# Redesigning a nanobody against Pseudomonas LuxR

Our target is the regulatory protein LuxR from Pseudomonas.

Here is its sequence: MLRDKGKPPGTPPPSQETPPPVQLTVKERQVLEWVAIGKSAWEISRIQGCSEATVHFHTSNIRRKFGVTSLKAALVMAIRQGVILVE

And here is our starting nanobody, numbered sequentially along the chain: EVQLVESGGGVVQPGGSLRLSCAASGFIISDNIMYWYRQAAGIERELIASISLIGRKKYVDSVKGRFTISRDNSENTMYLQMNSLRAEDTGLYYCAARLYPNGRYELYWGQGTLVTVSS

Computed backbone of the complex, before any changes:
Amino acid sequence: MLRDKGKPPGTPPPSQETPPPVQLTVKERQVLEWVAIGKSAWEISRIQGCSEATVHFHTSNIRRKFGVTSLKAALVMAIRQGVILVE
Amino acid sequence: EVQLVESGGGVVQPGGSLRLSCAASGFIISDNIMYWYRQAAGIERELIASISLIGRKKYVDSVKGRFTISRDNSENTMYLQMNSLRAEDTGLYYCAARLYPNGRYELYWGQGTLVTVSS
Repeated sequence: MLRDKGKPPGTPPPSQETPPPVQLTVKERQVLEWVAIGKSAWEISRIQGCSEATVHFHTSNIRRKFGVTSLKAALVMAIRQGVILVE
Repeated sequence: EVQLVESGGGVVQPGGSLRLSCAASGFIISDNIMYWYRQAAGIERELIASISLIGRKKYVDSVKGRFTISRDNSENTMYLQMNSLRAEDTGLYYCAARLYPNGRYELYWGQGTLVTVSS
């Protein structure tokens, strides 16, 4: 017997029993998307209108939030969790 | 509170064009990944286009070159420009957003707008 709500079928992750996906700020997600397409910290600083130090602050926070030491590992986790959009 | 309302669907001849709109409320479109899906009769709902926070756009092969996703941040509205429409583009078109309202990412959908391509 279905409850027929018209909402699309979908199974989000079980919300209360698993830790939530890593939550990045908007700026962190933007920086990580640029990293995903191969931009350097300098390039990102020019694009975002900020300093390279600010970019490194964001990438450091990203690594810390995912509990990893490499930005590449953080990127893989972010893609799996749907935190960022990549090809 | 979170709301996505699609509009712009209708009946169109093959080769014609339509522009779909997705008006969002309760969140900021440019802060989130936004998607267009479609569902034809007897087929699973399929992702056809997406736009990222930095404006990167992706399309499935079947719509590349014919469909363009875009957004107007001042109107908090996303669009799908559909050109060179074909009979196989007929279906119910949904906009979607992946949001984080309850400590987990959830996919929010609009109600859909019907596109019928027929001669």

All the structures and binding effects I describe are computed estimates, still to be tested by experiment.

## 1. S52D

With S52D in place, the target is predicted to be engaged worse than by the starting design. Binder Ser52, in CDR2, hydrogen-bonds to target Glu33 and rests against Leu85. With aspartate, no reliable pose emerges. I suspect repulsion between two neighboring carboxylates.

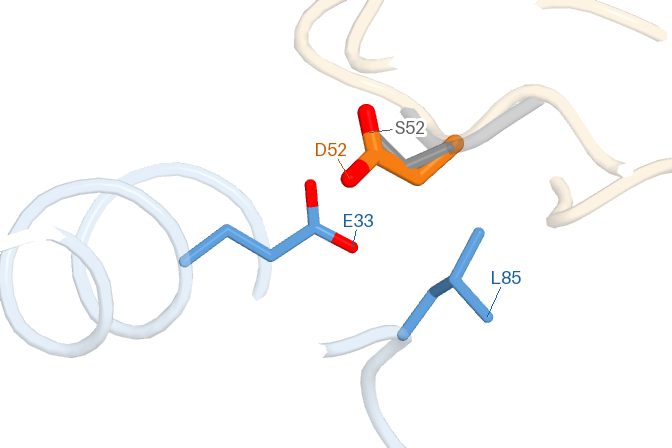
S52D overlaid on the earlier pose, with the old side chain gray, the new one orange, and target Glu33 and Leu85 blue. Dashes in these pictures mark polar contacts in a single prediction; the description keeps to bonds found in a majority of the models.

## 2. Y100S and R104I

The way I read the prediction, Y100S with R104I is a non-event for binding. In CDR3, Tyr100 hydrogen-bonds to the backbone of target Pro21 and leans on Gln23, while binder Arg104 meets target Ser15. Their replacements only graze Gln23 and Pro21, respectively, suggesting those original contacts contribute little. We keep neither substitution.

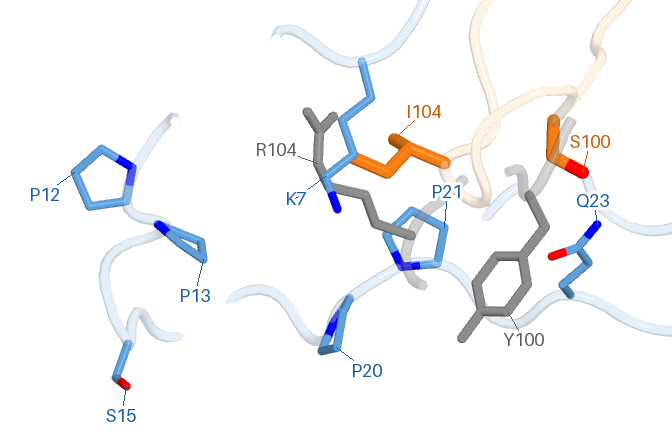
Y100S and R104I near target Ser15, Pro21 and Gln23.

## 3. I54N

We evaluate I54N for its effect on binding, and the computed call is unfavorable. Ile54, in CDR2, lies against Gln30, Glu33 and Trp34 on a target helix. The asparagine variant cannot be placed with confidence; a polar amide probably covers that surface poorly.

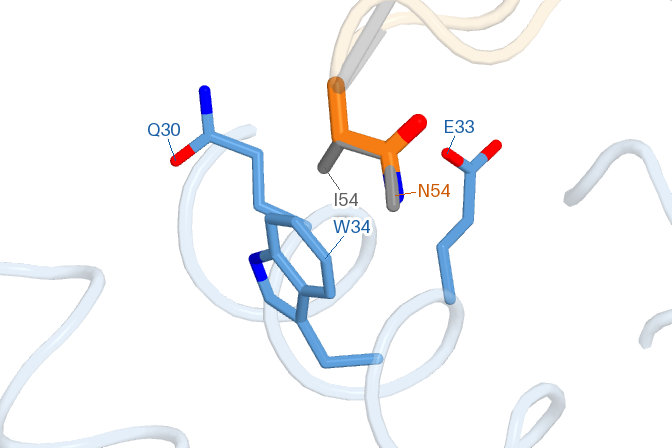
I54N overlaid on the earlier pose, with target Gln30, Glu33 and Trp34.

## 4. N32E

With N32E, the nanobody is expected to bind much as before. Asn32, in CDR1, only brushes target Arg29, whereas glutamate forms a salt bridge with it as the pose shifts. Perhaps stripping water from the charges cancels the gain. The starting design remains the running best.

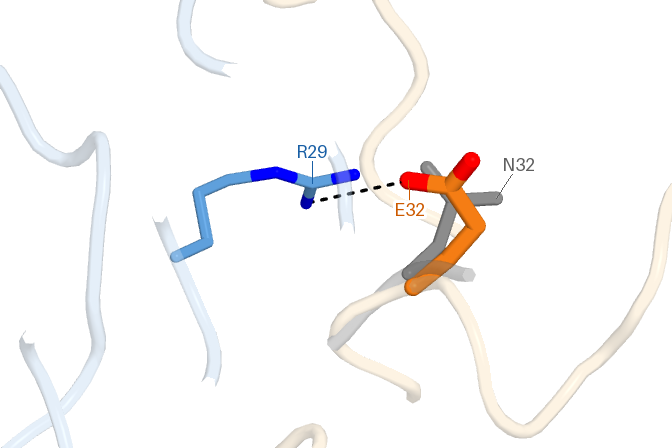
N32E beside target Arg29.

## 5. R56Y

Next entry, R56Y: a predicted improvement on the running best. Arg56, in CDR2, contacts target Ile37 and hydrogen-bonds to the Leu85 backbone. Tyrosine spreads across Ile37, Val86 and Glu87, hydrogen-bonding to the last.

The pose moves too: binder Leu53 gains a backbone hydrogen bond to target Glu33, while binder Tyr100 loses its bond to target Pro21. The benefit could come from the ring or the repositioning. We carry R56Y forward.

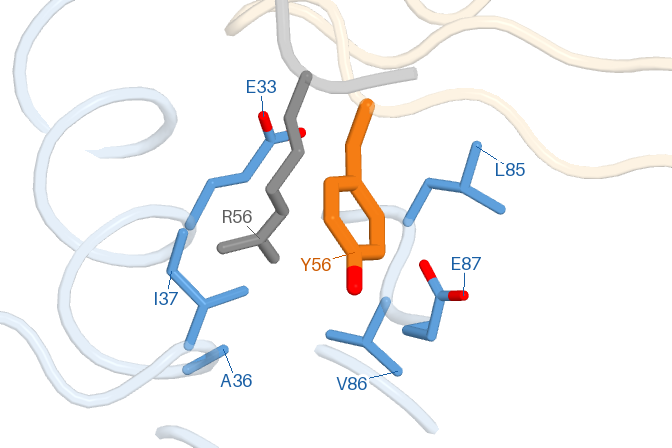
R56Y with target Ile37, Leu85, Val86 and Glu87.

## 6. S50F and L53K

With S50F and L53K in place, modelled engagement is far worse than for the running best. In CDR2, Ser50 hardly reaches target Leu85, while Leu53 nestles against target Arg29, Gln30 and Glu33. The variant has no dependable pose. Lysine may be repelled by Arg29, or phenylalanine may crowd the interface; I cannot separate the two.

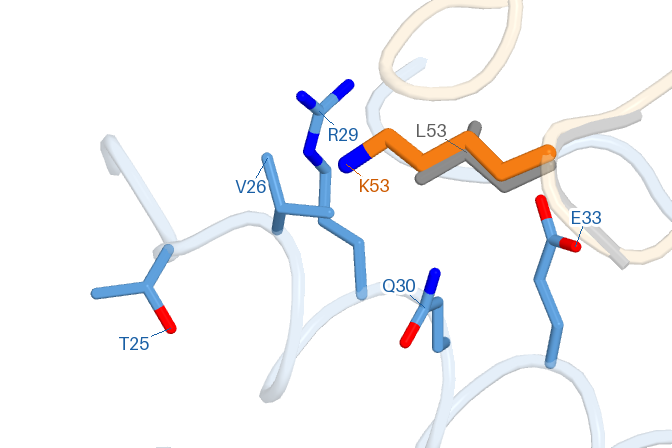
L53K overlaid on the earlier pose, with target Arg29, Gln30 and Glu33.

## 7. D31I and Y56L

As I see it, D31I with Y56L is a predicted loss for binding. In CDR1, Ile31 preserves aspartate's contact with target Val26 and its backbone hydrogen bond to Arg29. Binder Leu56 gives up tyrosine's contacts and merely skims target Leu85. The shifted pose restores the bond from binder Tyr100 to target Pro21, but either substitution could be behind the net loss.

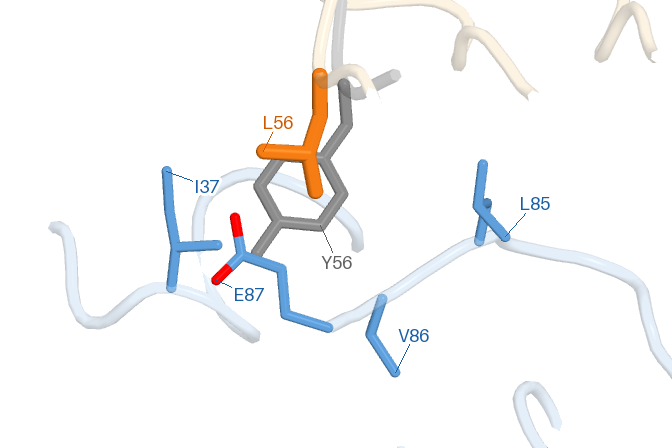
Y56L with target Ile37, Leu85, Val86 and Glu87.

## 8. I33T

For I33T, the computed verdict on binding is unfavorable. Ile33, in CDR1, sits against target Ile84 and Leu85, and with threonine the pose becomes uncertain. A smaller, more polar side chain presumably suits this greasy patch less well.

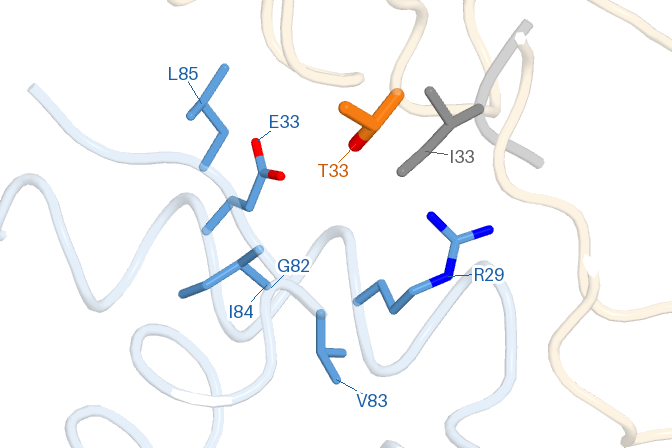
I33T near target Ile84 and Leu85.

## 9. Y100W

With Y100W, the prediction is that the nanobody may well bind more tightly. In the running best, Tyr100 only grazes target Gln23. In an adjusted pose, tryptophan both lies against Gln23 and hydrogen-bonds to it, plausibly because indole offers a broad face plus a donor. Y100W joins R56Y.

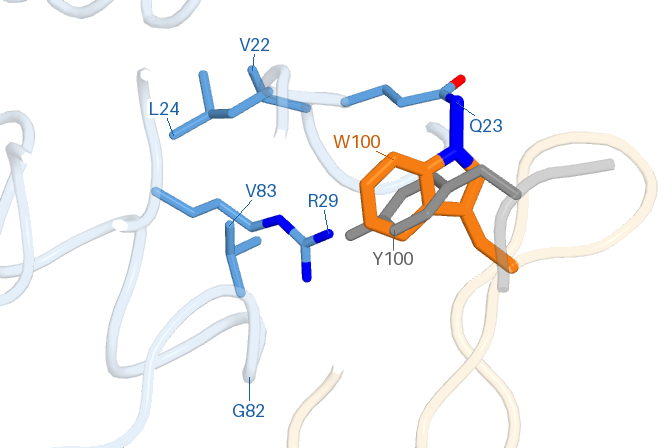
Y100W with target Val22, Gln23 and Leu24.

## 10. S52T

Next entry, S52T: a large predicted regression from the running best. Threonine retains a hydroxyl like the one Ser52 offers target Glu33, yet no convincing pose results. I infer that the space beside target Glu33 and Leu85 poorly accommodates an extra methyl group.

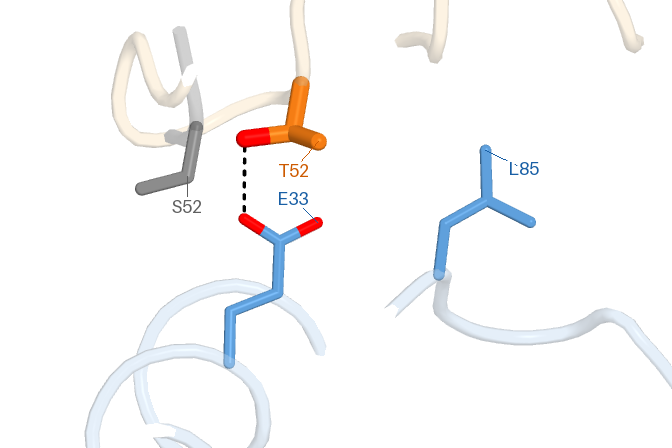
S52T beside target Glu33 and Leu85.

## 11. R98Q

With R98Q in place, the target is predicted to be engaged about as well as by the running best. Either side chain at this CDR3 position just brushes target Gly82. A shift brings binder Tyr37 and Leu107 against target Pro8, without evident benefit, so we leave the running best alone.

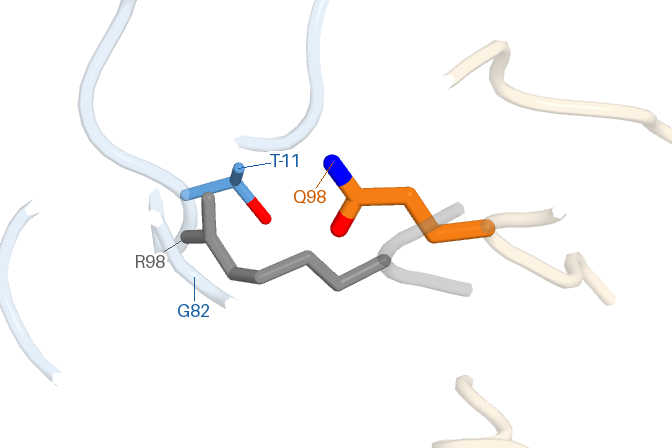
R98Q with target Thr11 and Gly82.

## 12. Y105T

My reading is that Y105T is a loss for modelled binding. At this CDR3 position, both tyrosine and threonine rest on target Pro21. The pose shifts, but the contacts do not explain the result.

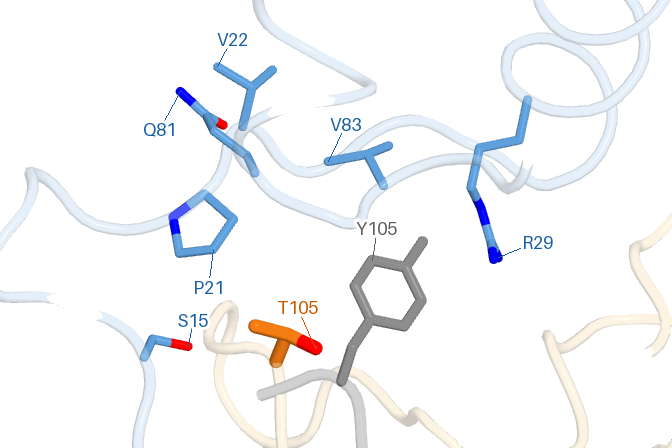
Y105T with target Pro21, Arg29 and Val83.

## 13. R98Q and P101S

We evaluate R98Q together with P101S, and the computed call is favorable. Gln98 now hydrogen-bonds to target Arg29 and the Gly82 backbone, while neither residue at binder position 101 makes lasting target contact.

As the pose rearranges, binder Leu53, Arg104 and Tyr105 pick up target Val26, Pro21 and Gln23, respectively. Binder Asp31 loses its backbone bond to target Arg29, and Leu53 its packing against Glu33. Since R98Q alone is neutral, P101S seems to matter, perhaps by freeing CDR3 from proline's constraint. We keep both.

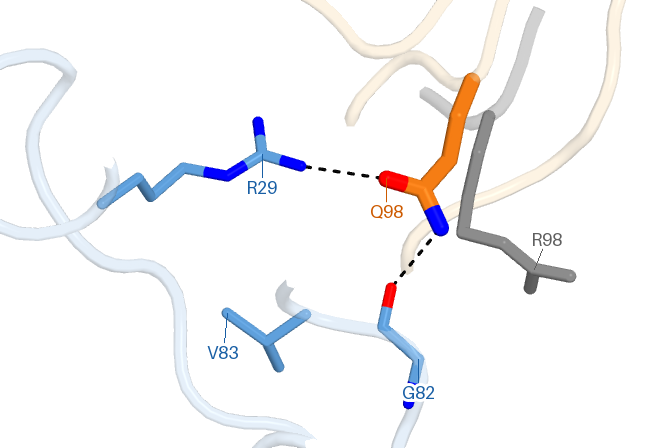
R98Q with target Arg29, Gly82 and Val83.

## 14. Y105F

With Y105F, the nanobody is expected to bind less tightly. Tyr105 by now contacts target Gln23, Arg29 and Val83 and hydrogen-bonds to the Leu24 backbone. Phenylalanine keeps only Arg29 and Val83, and, among other shifts, binder Gln98 loses its bond to Arg29. The hydroxyl may therefore help position the whole loop.

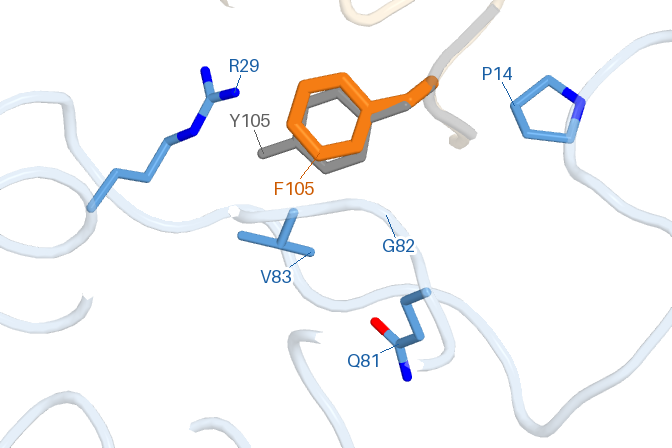
Y105F near target Arg29 and Val83, with the old binder overlaid on the new pose.

## 15. I33L and Y56I

Next entry, I33L with Y56I: a predicted improvement on the running best. Leu33 keeps target Leu85 but loses Ile84. Tyr56, by now resting only on target Glu87, becomes an isoleucine that scarcely reaches Ile37. In the shifted pose, binder Ser52 also stops packing against target Leu85. These thinner contacts do not explain the gain, and neither substitution can be credited alone. Both go forward.

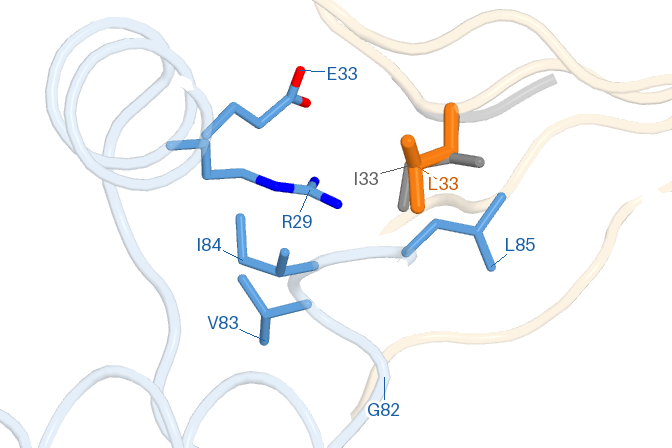
I33L near target Ile84 and Leu85.

## 16. S52K and W100Y

With S52K and W100Y in place, predicted engagement is far worse than for the running best. Lys52 trades serine's bond to target Glu33 for bonds to the backbone of Leu85 and Val86, and the pose moves. Binder Trp100 covers target Pro21, Val22 and Gln23, whereas tyrosine keeps only Gln23. Both substitutions plausibly cost something, and we take neither.

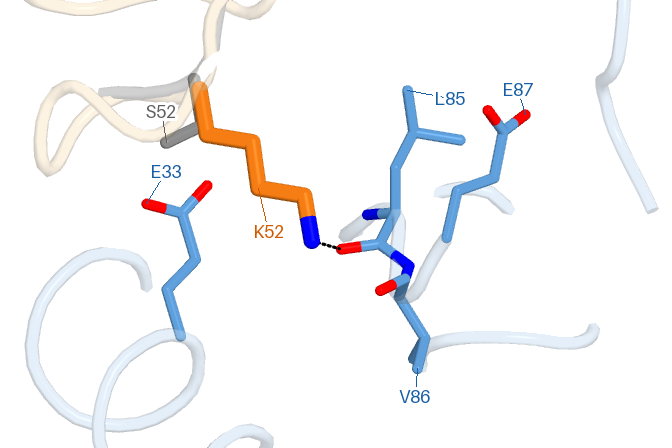
S52K near target Glu33, Leu85 and Val86, with the old binder overlaid on the new pose.

## What this target wants

Our overall best is variant 15, carrying I33L, R56I, R98Q, Y100W and P101S. Its modelled interface is confident, and it is predicted to bind far better than the starting design.

Here is its sequence: EVQLVESGGGVVQPGGSLRLSCAASGFIISDNLMYWYRQAAGIERELIASISLIGIKKYVDSVKGRFTISRDNSENTMYLQMNSLRAEDTGLYYCAAQLWSNGRYELYWGQGTLVTVSS

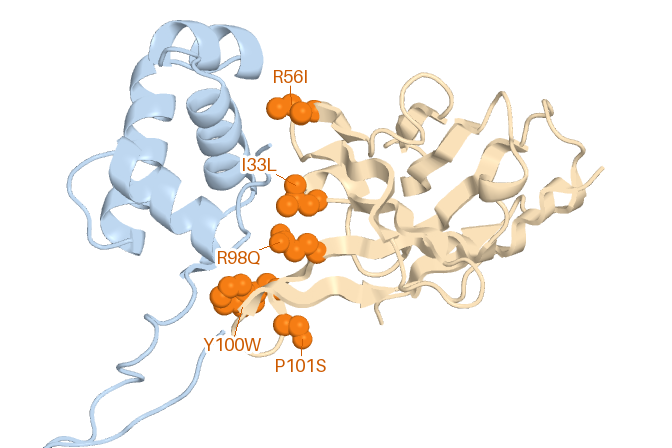
The final complex, with the target pale blue, the binder pale orange, and side chains changed from the start as orange spheres.

So what do the predictions favor? In CDR2, they favor a small serine at 52, bonding to target Glu33, with hydrophobic Leu53 and Ile54 against the target helix. In CDR1, they favor an aliphatic residue at 33 against target Leu85. Binder position 56 is less clear-cut, since tyrosine and isoleucine each appear in an improved variant.

In CDR3, they favor tryptophan at 100 over target Pro21 through Gln23, tyrosine at 105 bonding to the target Leu24 backbone, and Gln98, paired with Ser101, reaching target Arg29 and Gly82.

They argue against enlarging or charging binder position 52, putting polar side chains at 33 or 54, and removing the Tyr105 hydroxyl. And they caution against chasing contacts for their own sake, because even a new salt bridge can leave predicted binding where it is.